An antibody Fv against a bacterial acyl-CoA thioesterase

The starting design is an antibody Fv that sits across the N-terminal segment and adjoining sheet of an acyl-CoA thioesterase from Pseudomonadota. All structures and binding changes here are computed predictions, not measurements.

Target: MNIETVHHKFELDITIQPGDIDQLGHVNNIVYLRWVQEAAIAHWSVLATEREKQRYLWVVAKHEIEYKRPAFTKDEVIAVTWVGKAVHRTFERHTELLRKSDGKVLAKALTLWCPIDAKTMQPTDVDEAIHARFSTQ

Starting design: VH: QVQLVQSGAEVKKPGASVKVSCKASGYNLKYSPIQWVRQAPGQGLEWMGEISTDDGKTEYTENFKDRVTMTRDTSTSTVYMELSSLRSEDTAVYYCARFGLWGSVSKDSFVWGQGTLVTVSS VL: DIQMTQSPSSLSASVGDRVTITCGASENINFFLNWYQQKPGKAPKLLIYGASNLRDGVPSRFSGSGSGTDFTLTISSLQPEDFATYYCQNFLIYPLTFGQGTKVEIK

The predicted pose of the binder on its target:
């Protein structure tokens, strides 16, 4: 029996804070990475069961980020994030940060997430339900 | 800010085909699939299928897989649903919709088109 | 295909009543269930996503609960504008089927 599950990309509205703006009047590049992490955390927080949240912790092994365009105080930003490959204990998370007014990409990121068993604090495999629910490949 | 605008009502004879368009506006369309849902008069909602707008992959309900084709034109931000071999029971309002990911927190994640009435009669 | 079964099919209630609508799934969908409100001649509107999360702008008298296969939509104090048909939808397993709907009529 083949059961196919929904693999839609997750979207998060991002609010630019006053402290996110540098002296040059645009969003500091480090802030983009914070937003990438916030989108991933929100995706997990909304879609994981309480049991899964208690069982698994997630650590970042690597971020790759390309800064495409500046963002400014009046911009509205949305993060779009999804998991591509999930092989063994490596989850390849893609994130794009977009300006809502014109649809332009502000940044693209690839983040490698690794699941940790919360009891043993060791790398672990996740349940097949998590693979099916999050992975698009 | 995402809007889905559908083509106008159609009257068709049994055995014909109908192609309904759904034009999207908004910055994030390319990341979310477009769904098609129909509703016959006095009846409930029936999910027909979806098309991923970034790669064109489709999922169809078994009832429709032999008669429905969903396509996209990324240059015009438009998706199409074509239903062939029409029968009188295909008379319905056909909606396109953008259903965001489960529990999405974006206000633009759940948007419906206005609906397109297709009437199939002899 | 996964079956989504709502109960009741219709009900009549007075303003101020507590209304409860149930939705059963033929397969475990965890908490991946949406609730919609539809008024005559209009497209449906999302009320609740992920079984219990209220969409922004939806009155707090609406609430959702449940997980697995059994889900409930509750309207704590029915208002005249709540006259509508309500649908649940499986949002985990293709096909993304809807329940048959529950028509709420206000006396």
């Amino acid at each position: 029996m083949n059961i196919e599950t929904v693999h839609h990309k997750f979207e998060l509205d991002i609010t630019i804070q006053p402290g996110d703006i540098d002296q040059l009047g645009h969003v500091n590049n480090i802030v983009y990475l914070r937003w990438v992490q916030e989108a991933a955390i929100a995706h997990w927080s909304v879609l994981a069961t309480e049991r899964e949240k208690q069982r698994y912790l997630w650590v970042v092994a690597k971020h790759e980020i390309e800064y495409k365009r500046p963002a400014f105080t009046k911009d509205e930003v949305i993060a779009v994030t999804w998991v591509g490959k999930a092989v063994h204990r490596t989850f390849e998370r893609h994130t794009e940060l977009l300006r809502k007014s014109d649809g332009k990409v502000l940044a693209k990121a690839l983040t490698l997430w690794c699941p940790i068993d919360a009891k043993t604090m060791q790398p672990t495999d996740v349940d097949e339900a998590i693979h099916a629910r999050f992975s698009t490949q | 800010q995402v809007q889905l605008v559908q083509s106008g009502a159609e009257v068709k004879k049994p055995g014909a085909s109908v192609k309904v368009s759904c034009k999207a506006s908004g910055y994030n369309l390319k990341y979310s699939p477009i769904q098609w849902v129909r509703q016959a008069p006095g009846q409930g909602l029936e999910w027909m299928g979806e098309i991923s707008t970034d790669d064109g992959k489709t999922e169809y309900t078994e009832n429709f897989k032999d008669r429905v084709t969903m396509t996209r034109d990324t240059s015009t931000s438009t998706v199409y649903m074509e239903l062939s071999s029409l029968r009188s029971e295909d008379t319905a309002v056909y909606y396109c919709a953008r259903f965001g990911l489960w529990g999405s927190v974006s206000k633009d994640s759940f948007v419906w088109g206005q609906g397109t009435l297709v009437t199939v009669s002899s | 295909d996964i079956q989504m079964t709502q109960s009741p099919s219709s009900l009549s209630a007075s303003v101020g009543d507590r209304v409860t609508i149930t939705c059963g799934a033929s397969e475990n969908i965890n908490f991946f269930l949406n609730w919609y409100q539809q008024k005559p001649g209009k497209a449906p509107k999302l009320l609740i996503y992920g079984a219990s999360n209220l969409r922004d702008g939806v009155p707090s008298r609406f609430s959702g609960s449940g997980s697995g296969t059994d889900f409930t939509l509750t309207i704590s104090s029915l208002q005249p504008e709540d006259f509508a048909t309500y649908y649940c939808q499986n949002f985990l397993i293709y096909p993304l089927t809807f329940g048959q709907g529950t028509k709420v009529e206000i006396k």

Numbering runs sequentially along each chain; binder residues are marked VH or VL, and all others are the target's. CDR-L3 follows the target's N-terminal loop, with VL Leu92 and VL Tyr94 pairing backbone to backbone with Val6 and Glu4. CDR-H3 covers His8 to Leu12, while VH Tyr31 lies on Val80 and Leu98 of the sheet. CDR-L1 meets the helices at Leu47 and Arg133. Each mutant is built on the best design so far, which I call the reference.

Together, VH Ser109Val, VL Phe32Gly and VL Leu92Ile are predicted to weaken binding. In the reference, VH Ser109 hydrogen-bonds to Glu11 and VL Phe32 rests against Leu47 and Arg133. Valine lacks the hydroxyl and glycine the ring, but the mutant cannot be placed reliably, so the cause stays open.

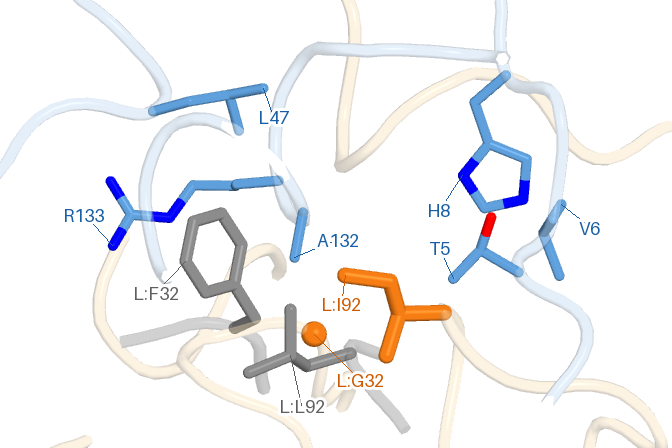
VL Leu92Ile and VL Phe32Gly, old side chains gray and new orange, with target residues including Thr5, Val6, Leu47 and Arg133 in blue. Dashes in these pictures mark polar contacts in a single prediction; a bond that most other predictions lack is treated as absent in the text.

As I read the prediction, VH Tyr27Glu with VL Phe32Pro and VL Tyr94Phe is a loss for binding. It removes the rings lying against Ile78 and Lys100 and against Leu47 and Arg133, plus a hydroxyl in CDR-L3. The new pose is too uncertain to apportion blame.

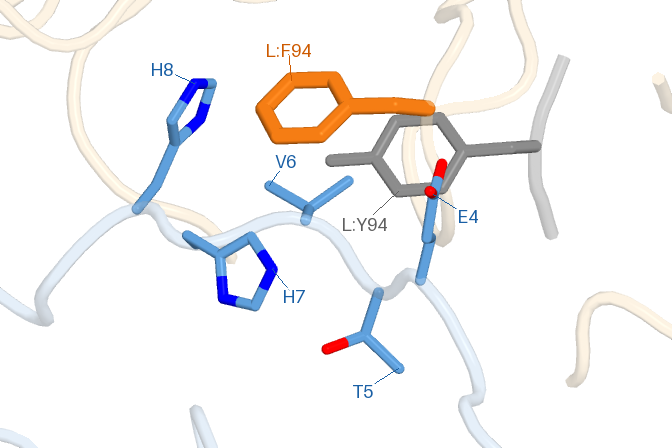
VL Tyr94Phe with target residues Glu4 to His8.

If VH Asn28His, VH Asp54Glu and VL Phe31Ile are made, the Fv is expected to bind better. VH residue 28 trades a hydrogen bond to Glu11 for contact with Gly103, and VH Glu54 keeps the salt bridge to Lys9. VL Ile31 touches Leu47 and Arg133, where phenylalanine spanned Val46 to Thr49. Elsewhere, VH Lys30 gains a salt bridge to Glu96 and VL Phe32 reaches His8. No substitution can be singled out, and all three enter the reference.

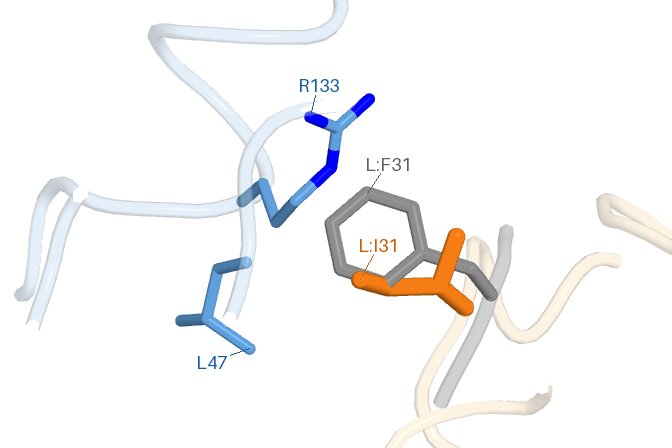
VL Phe31Ile with target Leu47 and Arg133, the old binder superposed on the new pose.

Combining VH Tyr27Phe, VH Tyr31Trp and VL Tyr94Ile gives a large predicted regression from the reference. VH Tyr31 loses the hydroxyl suited to bonding with Glu96, and VL Tyr94 the ring lying along Glu4 to Val6. Either could matter, but no dependable pose emerges.

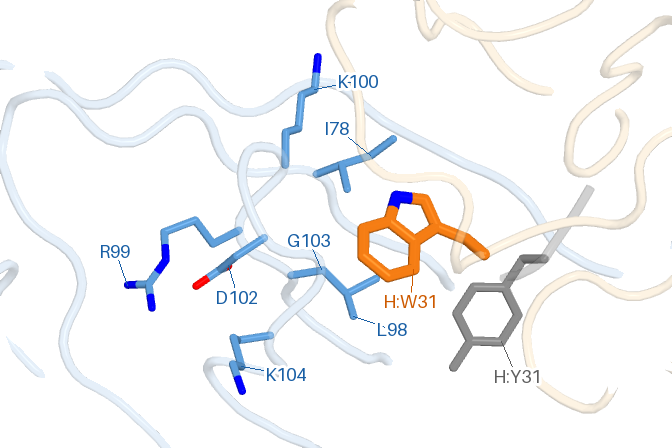
VH Tyr31Trp with target residues including Ile78, Leu98 and Lys100.

VL Phe91Lys leaves predicted binding about unchanged and is not kept. This CDR-L3 residue stops packing against His8 but retains its backbone hydrogen bond there, which suggests that the ring is dispensable.

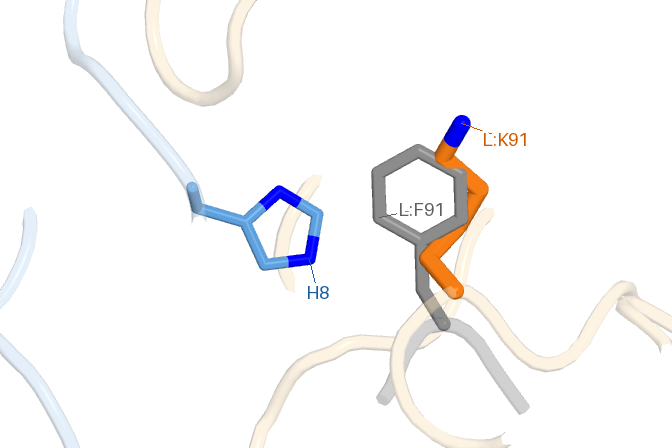
VL Phe91Lys with target His8.

I read VH Asp108Asn with VL Ile31Leu and VL Tyr94Asp as a heavy loss for modelled binding. VH Asp108 sits near the like-charged Asp13 but also pairs with Lys100, so neutralizing it cuts both ways. VL Asp94 would replace a packed ring with an acid near Glu4. Without a trustworthy pose, these remain guesses.

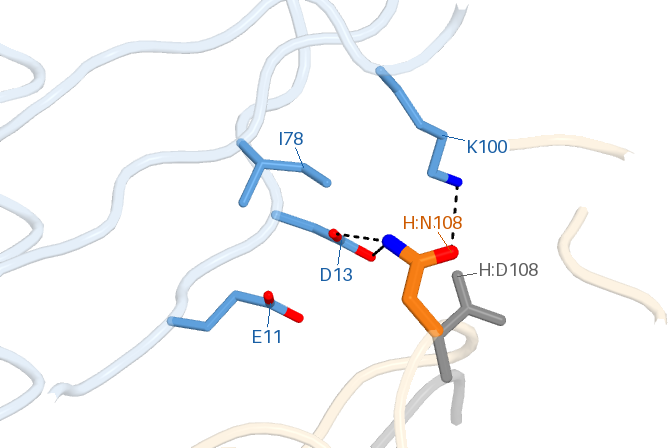
VH Asp108Asn with target Glu11, Asp13, Ile78 and Lys100.

With VH Thr53Leu, VH Trp102Leu and VH Val105Arg, the Fv is predicted to bind far better. In CDR-H3, where tryptophan leaned on Glu11, VH Leu102 fits against His8 and Phe10 and makes main-chain hydrogen bonds with Lys9 and Glu11. Neither VH Leu53 nor VH Arg105 holds a consistent contact. The salt bridge from VH Arg98 to Glu11 goes, as does the close approach of VH Asp108 to Asp13. I suspect the smaller leucine lets the loop pair with the target strand, though it is not tested alone. All three are carried forward.

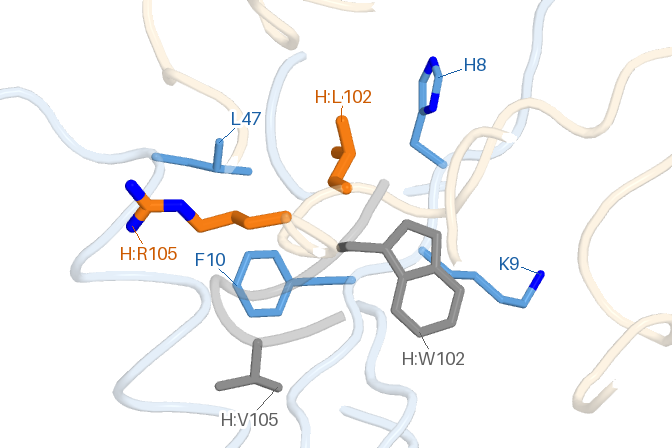
VH Trp102Leu and VH Val105Arg with target His8, Lys9, Phe10 and Leu47, the old binder superposed on the new pose.

VL Asn30Asp is a computed improvement on the reference and is kept. In CDR-L1, asparagine simply rests against Arg133, whereas aspartate forms a salt bridge with it. The shapes are nearly identical, so charge is the likely reason.

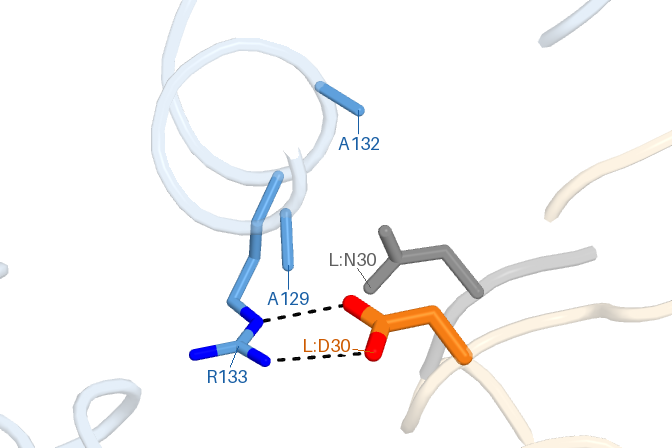
VL Asn30Asp with target Ala129, Ala132 and Arg133.

VH Leu101Pro strengthens predicted binding and joins the reference. Proline stays against Lys9 and Glu11 and exchanges Val80 for Phe10, while VH Ser109 recovers its hydrogen bond to Glu11. Its restricted backbone may hold CDR-H3 in the shape that pairs with the strand.

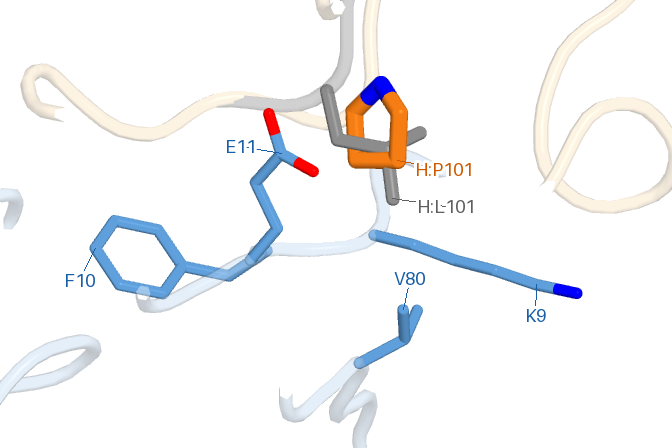
VH Leu101Pro with target Lys9, Phe10, Glu11 and Val80.

To my eye, VH Tyr27Phe with VH Tyr31Leu and VL Glu27Ile is a loss for predicted binding. VH Tyr31 covers Lys9, Val80, Trp82 and Leu98 and hydrogen-bonds to Glu96; leucine keeps only Val80. VH Phe27 leaves Ile78 and just grazes Lys100, and VL residue 27 has no lasting contact either way. The thinner CDR-H1 packing is the probable cost.

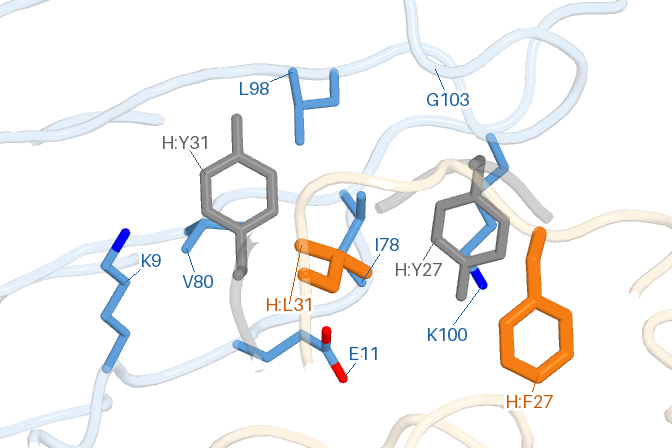
VH Tyr31Leu and VH Tyr27Phe with target residues including Lys9, Ile78, Val80, Leu98 and Lys100.

If VL Leu96Asp is made, the Fv is expected to bind far worse. Leucine sits against Val6, whereas aspartate hydrogen-bonds to His7. The pose shifts, and VL Phe91 and VH Leu102 lose interactions with His8. A new polar bond apparently cannot pay for putting charge into this hydrophobic contact.

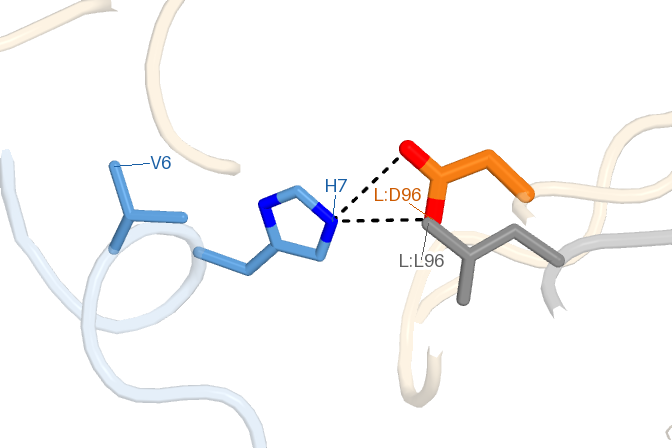
VL Leu96Asp with target Val6 and His7.

The mutant carrying VH Tyr27Gln, VH Pro101Phe and VL Ile31Leu falls far below the reference in modelled binding. VH residue 27 moves from Ile78 and Lys100 to Asp102, VH residue 101 swaps Phe10 for His8, and VL Leu31 stays on Arg133. VH Leu102 loses its backbone bond to Lys9, and VH Lys30 its bridge to Glu96. That fits a shaping role for proline, although CDR-H1 is disturbed too.

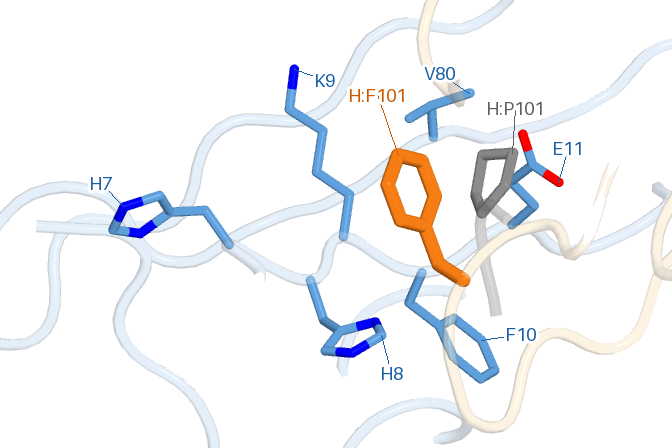
VH Pro101Phe with target His7 to Glu11 and Val80.

VL Phe32His greatly weakens predicted binding. Histidine keeps the contact with His8 but not Arg133, and across the interface VH Leu102 loses its backbone pairing with Lys9 and Glu11. I infer that the larger, nonpolar ring helps seat both chains.

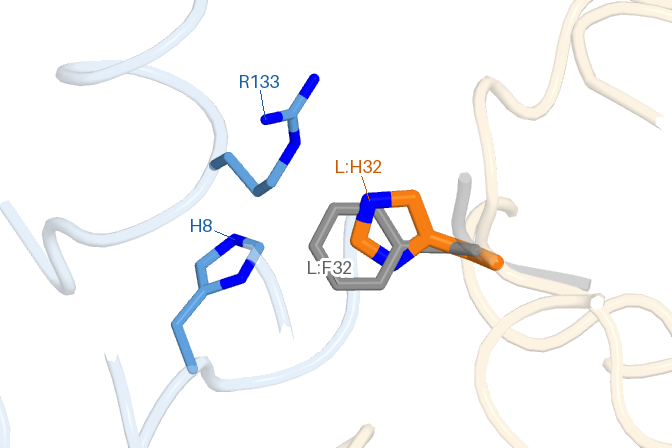
VL Phe32His with target His8 and Arg133.

The way I see it, VL Asp30Glu is a loss for computed binding. Both acids form the salt bridge to Arg133, so charge does not explain it. VL Ile31 does slip off that arginine, hinting that the longer side chain loosens the local fit.

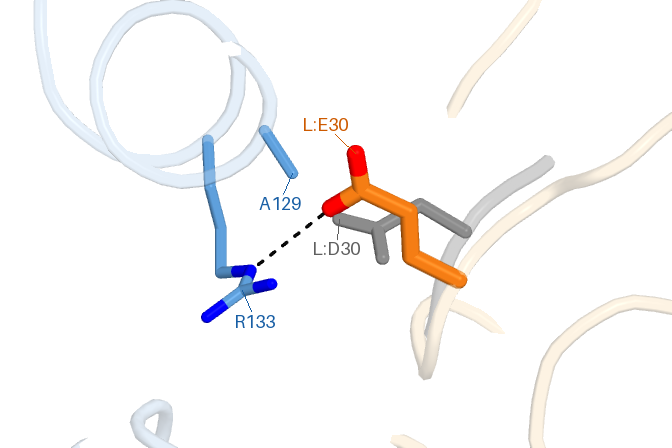
VL Asp30Glu with target Ala129 and Arg133.

Given VH Tyr27Phe, VH Tyr31Trp and VL Leu92Ile, the Fv is predicted to bind much worse. VH Trp31 covers the same patch as tyrosine but lacks the hydrogen bond to Glu96. VH Phe27 leaves Ile78 and Lys100 and merely brushes Asp102 and Gly103. VL Ile92 preserves the backbone bond to Val6, so my suspicion falls on the tyrosine substitutions.

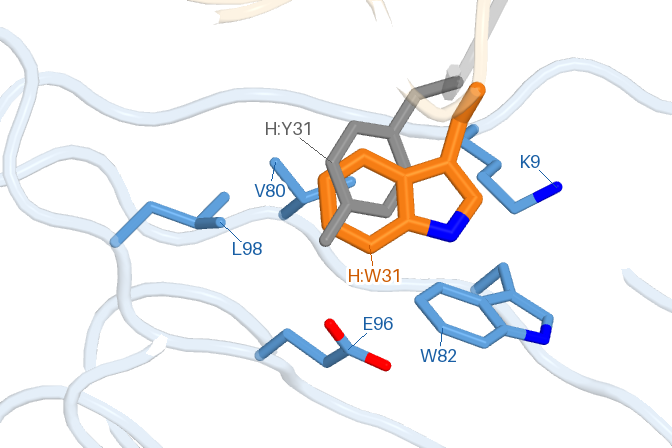
VH Tyr31Trp with target Lys9, Val80, Trp82, Glu96 and Leu98.

VH Ser106Tyr, VH Ser109His and VL Phe91Ser amount to a steep predicted regression from the reference. VH Tyr106 packs against Asp13, which serine hardly reached, and VH His109 bonds to Asp13 as well as Glu11. VL Ser91 keeps only the backbone bond to His8, as the tolerated lysine did. These contacts do not account for the drop.

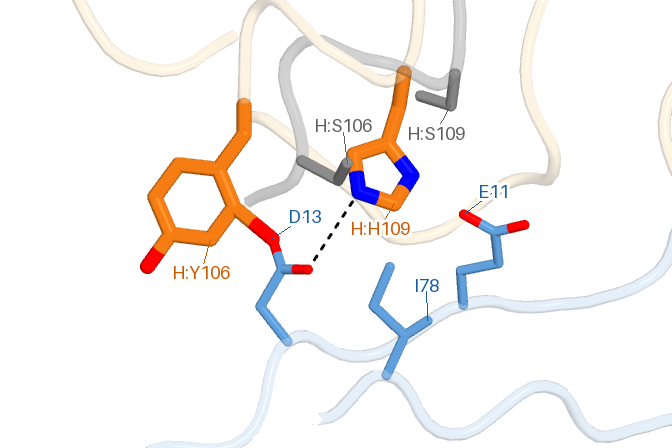
VH Ser109His and VH Ser106Tyr with target Glu11, Asp13 and Ile78.

The best design, predicted to bind far better than the start, carries Asn28His, Thr53Leu, Asp54Glu, Leu101Pro, Trp102Leu and Val105Arg in VH, and Asn30Asp and Phe31Ile in VL. Its interface is modelled with confidence.

Final design: VH: QVQLVQSGAEVKKPGASVKVSCKASGYHLKYSPIQWVRQAPGQGLEWMGEISLEDGKTEYTENFKDRVTMTRDTSTSTVYMELSSLRSEDTAVYYCARFGPLGSRSKDSFVWGQGTLVTVSS VL: DIQMTQSPSSLSASVGDRVTITCGASENIDIFLNWYQQKPGKAPKLLIYGASNLRDGVPSRFSGSGSGTDFTLTISSLQPEDFATYYCQNFLIYPLTFGQGTKVEIK

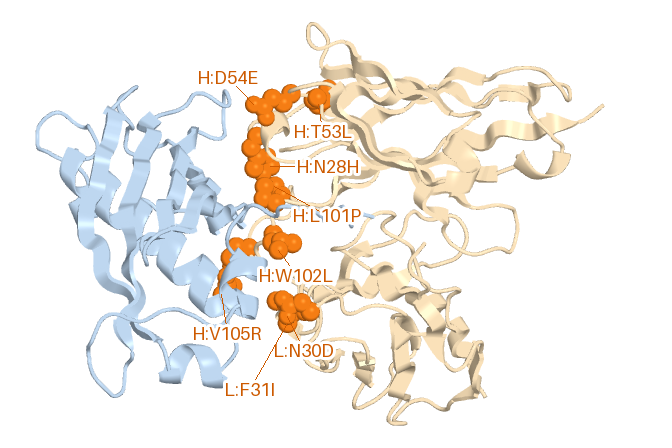
The final complex, target pale blue and binder pale orange, with side chains that differ from the start as orange spheres.

The predictions favor a binder that pairs with the target's backbone, through CDR-L3 at Glu4 and Val6 and through CDR-H3 at Lys9 and Glu11. Single substitutions support proline at VH 101, a short acid at VL 30 facing Arg133, phenylalanine at VL 32 against His8 and Arg133, and a hydrophobic residue at VL 96 on Val6. Combined substitutions point, less firmly, to leucine at VH 102 and tyrosines at VH 27, VH 31 and VL 94, with VH Tyr31 bonding to Glu96. VL 91 tolerates lysine in place of its ring. The predictions argue against putting an acid on Val6, lengthening the acid at Arg133, or accepting new side-chain contacts at the expense of backbone pairing.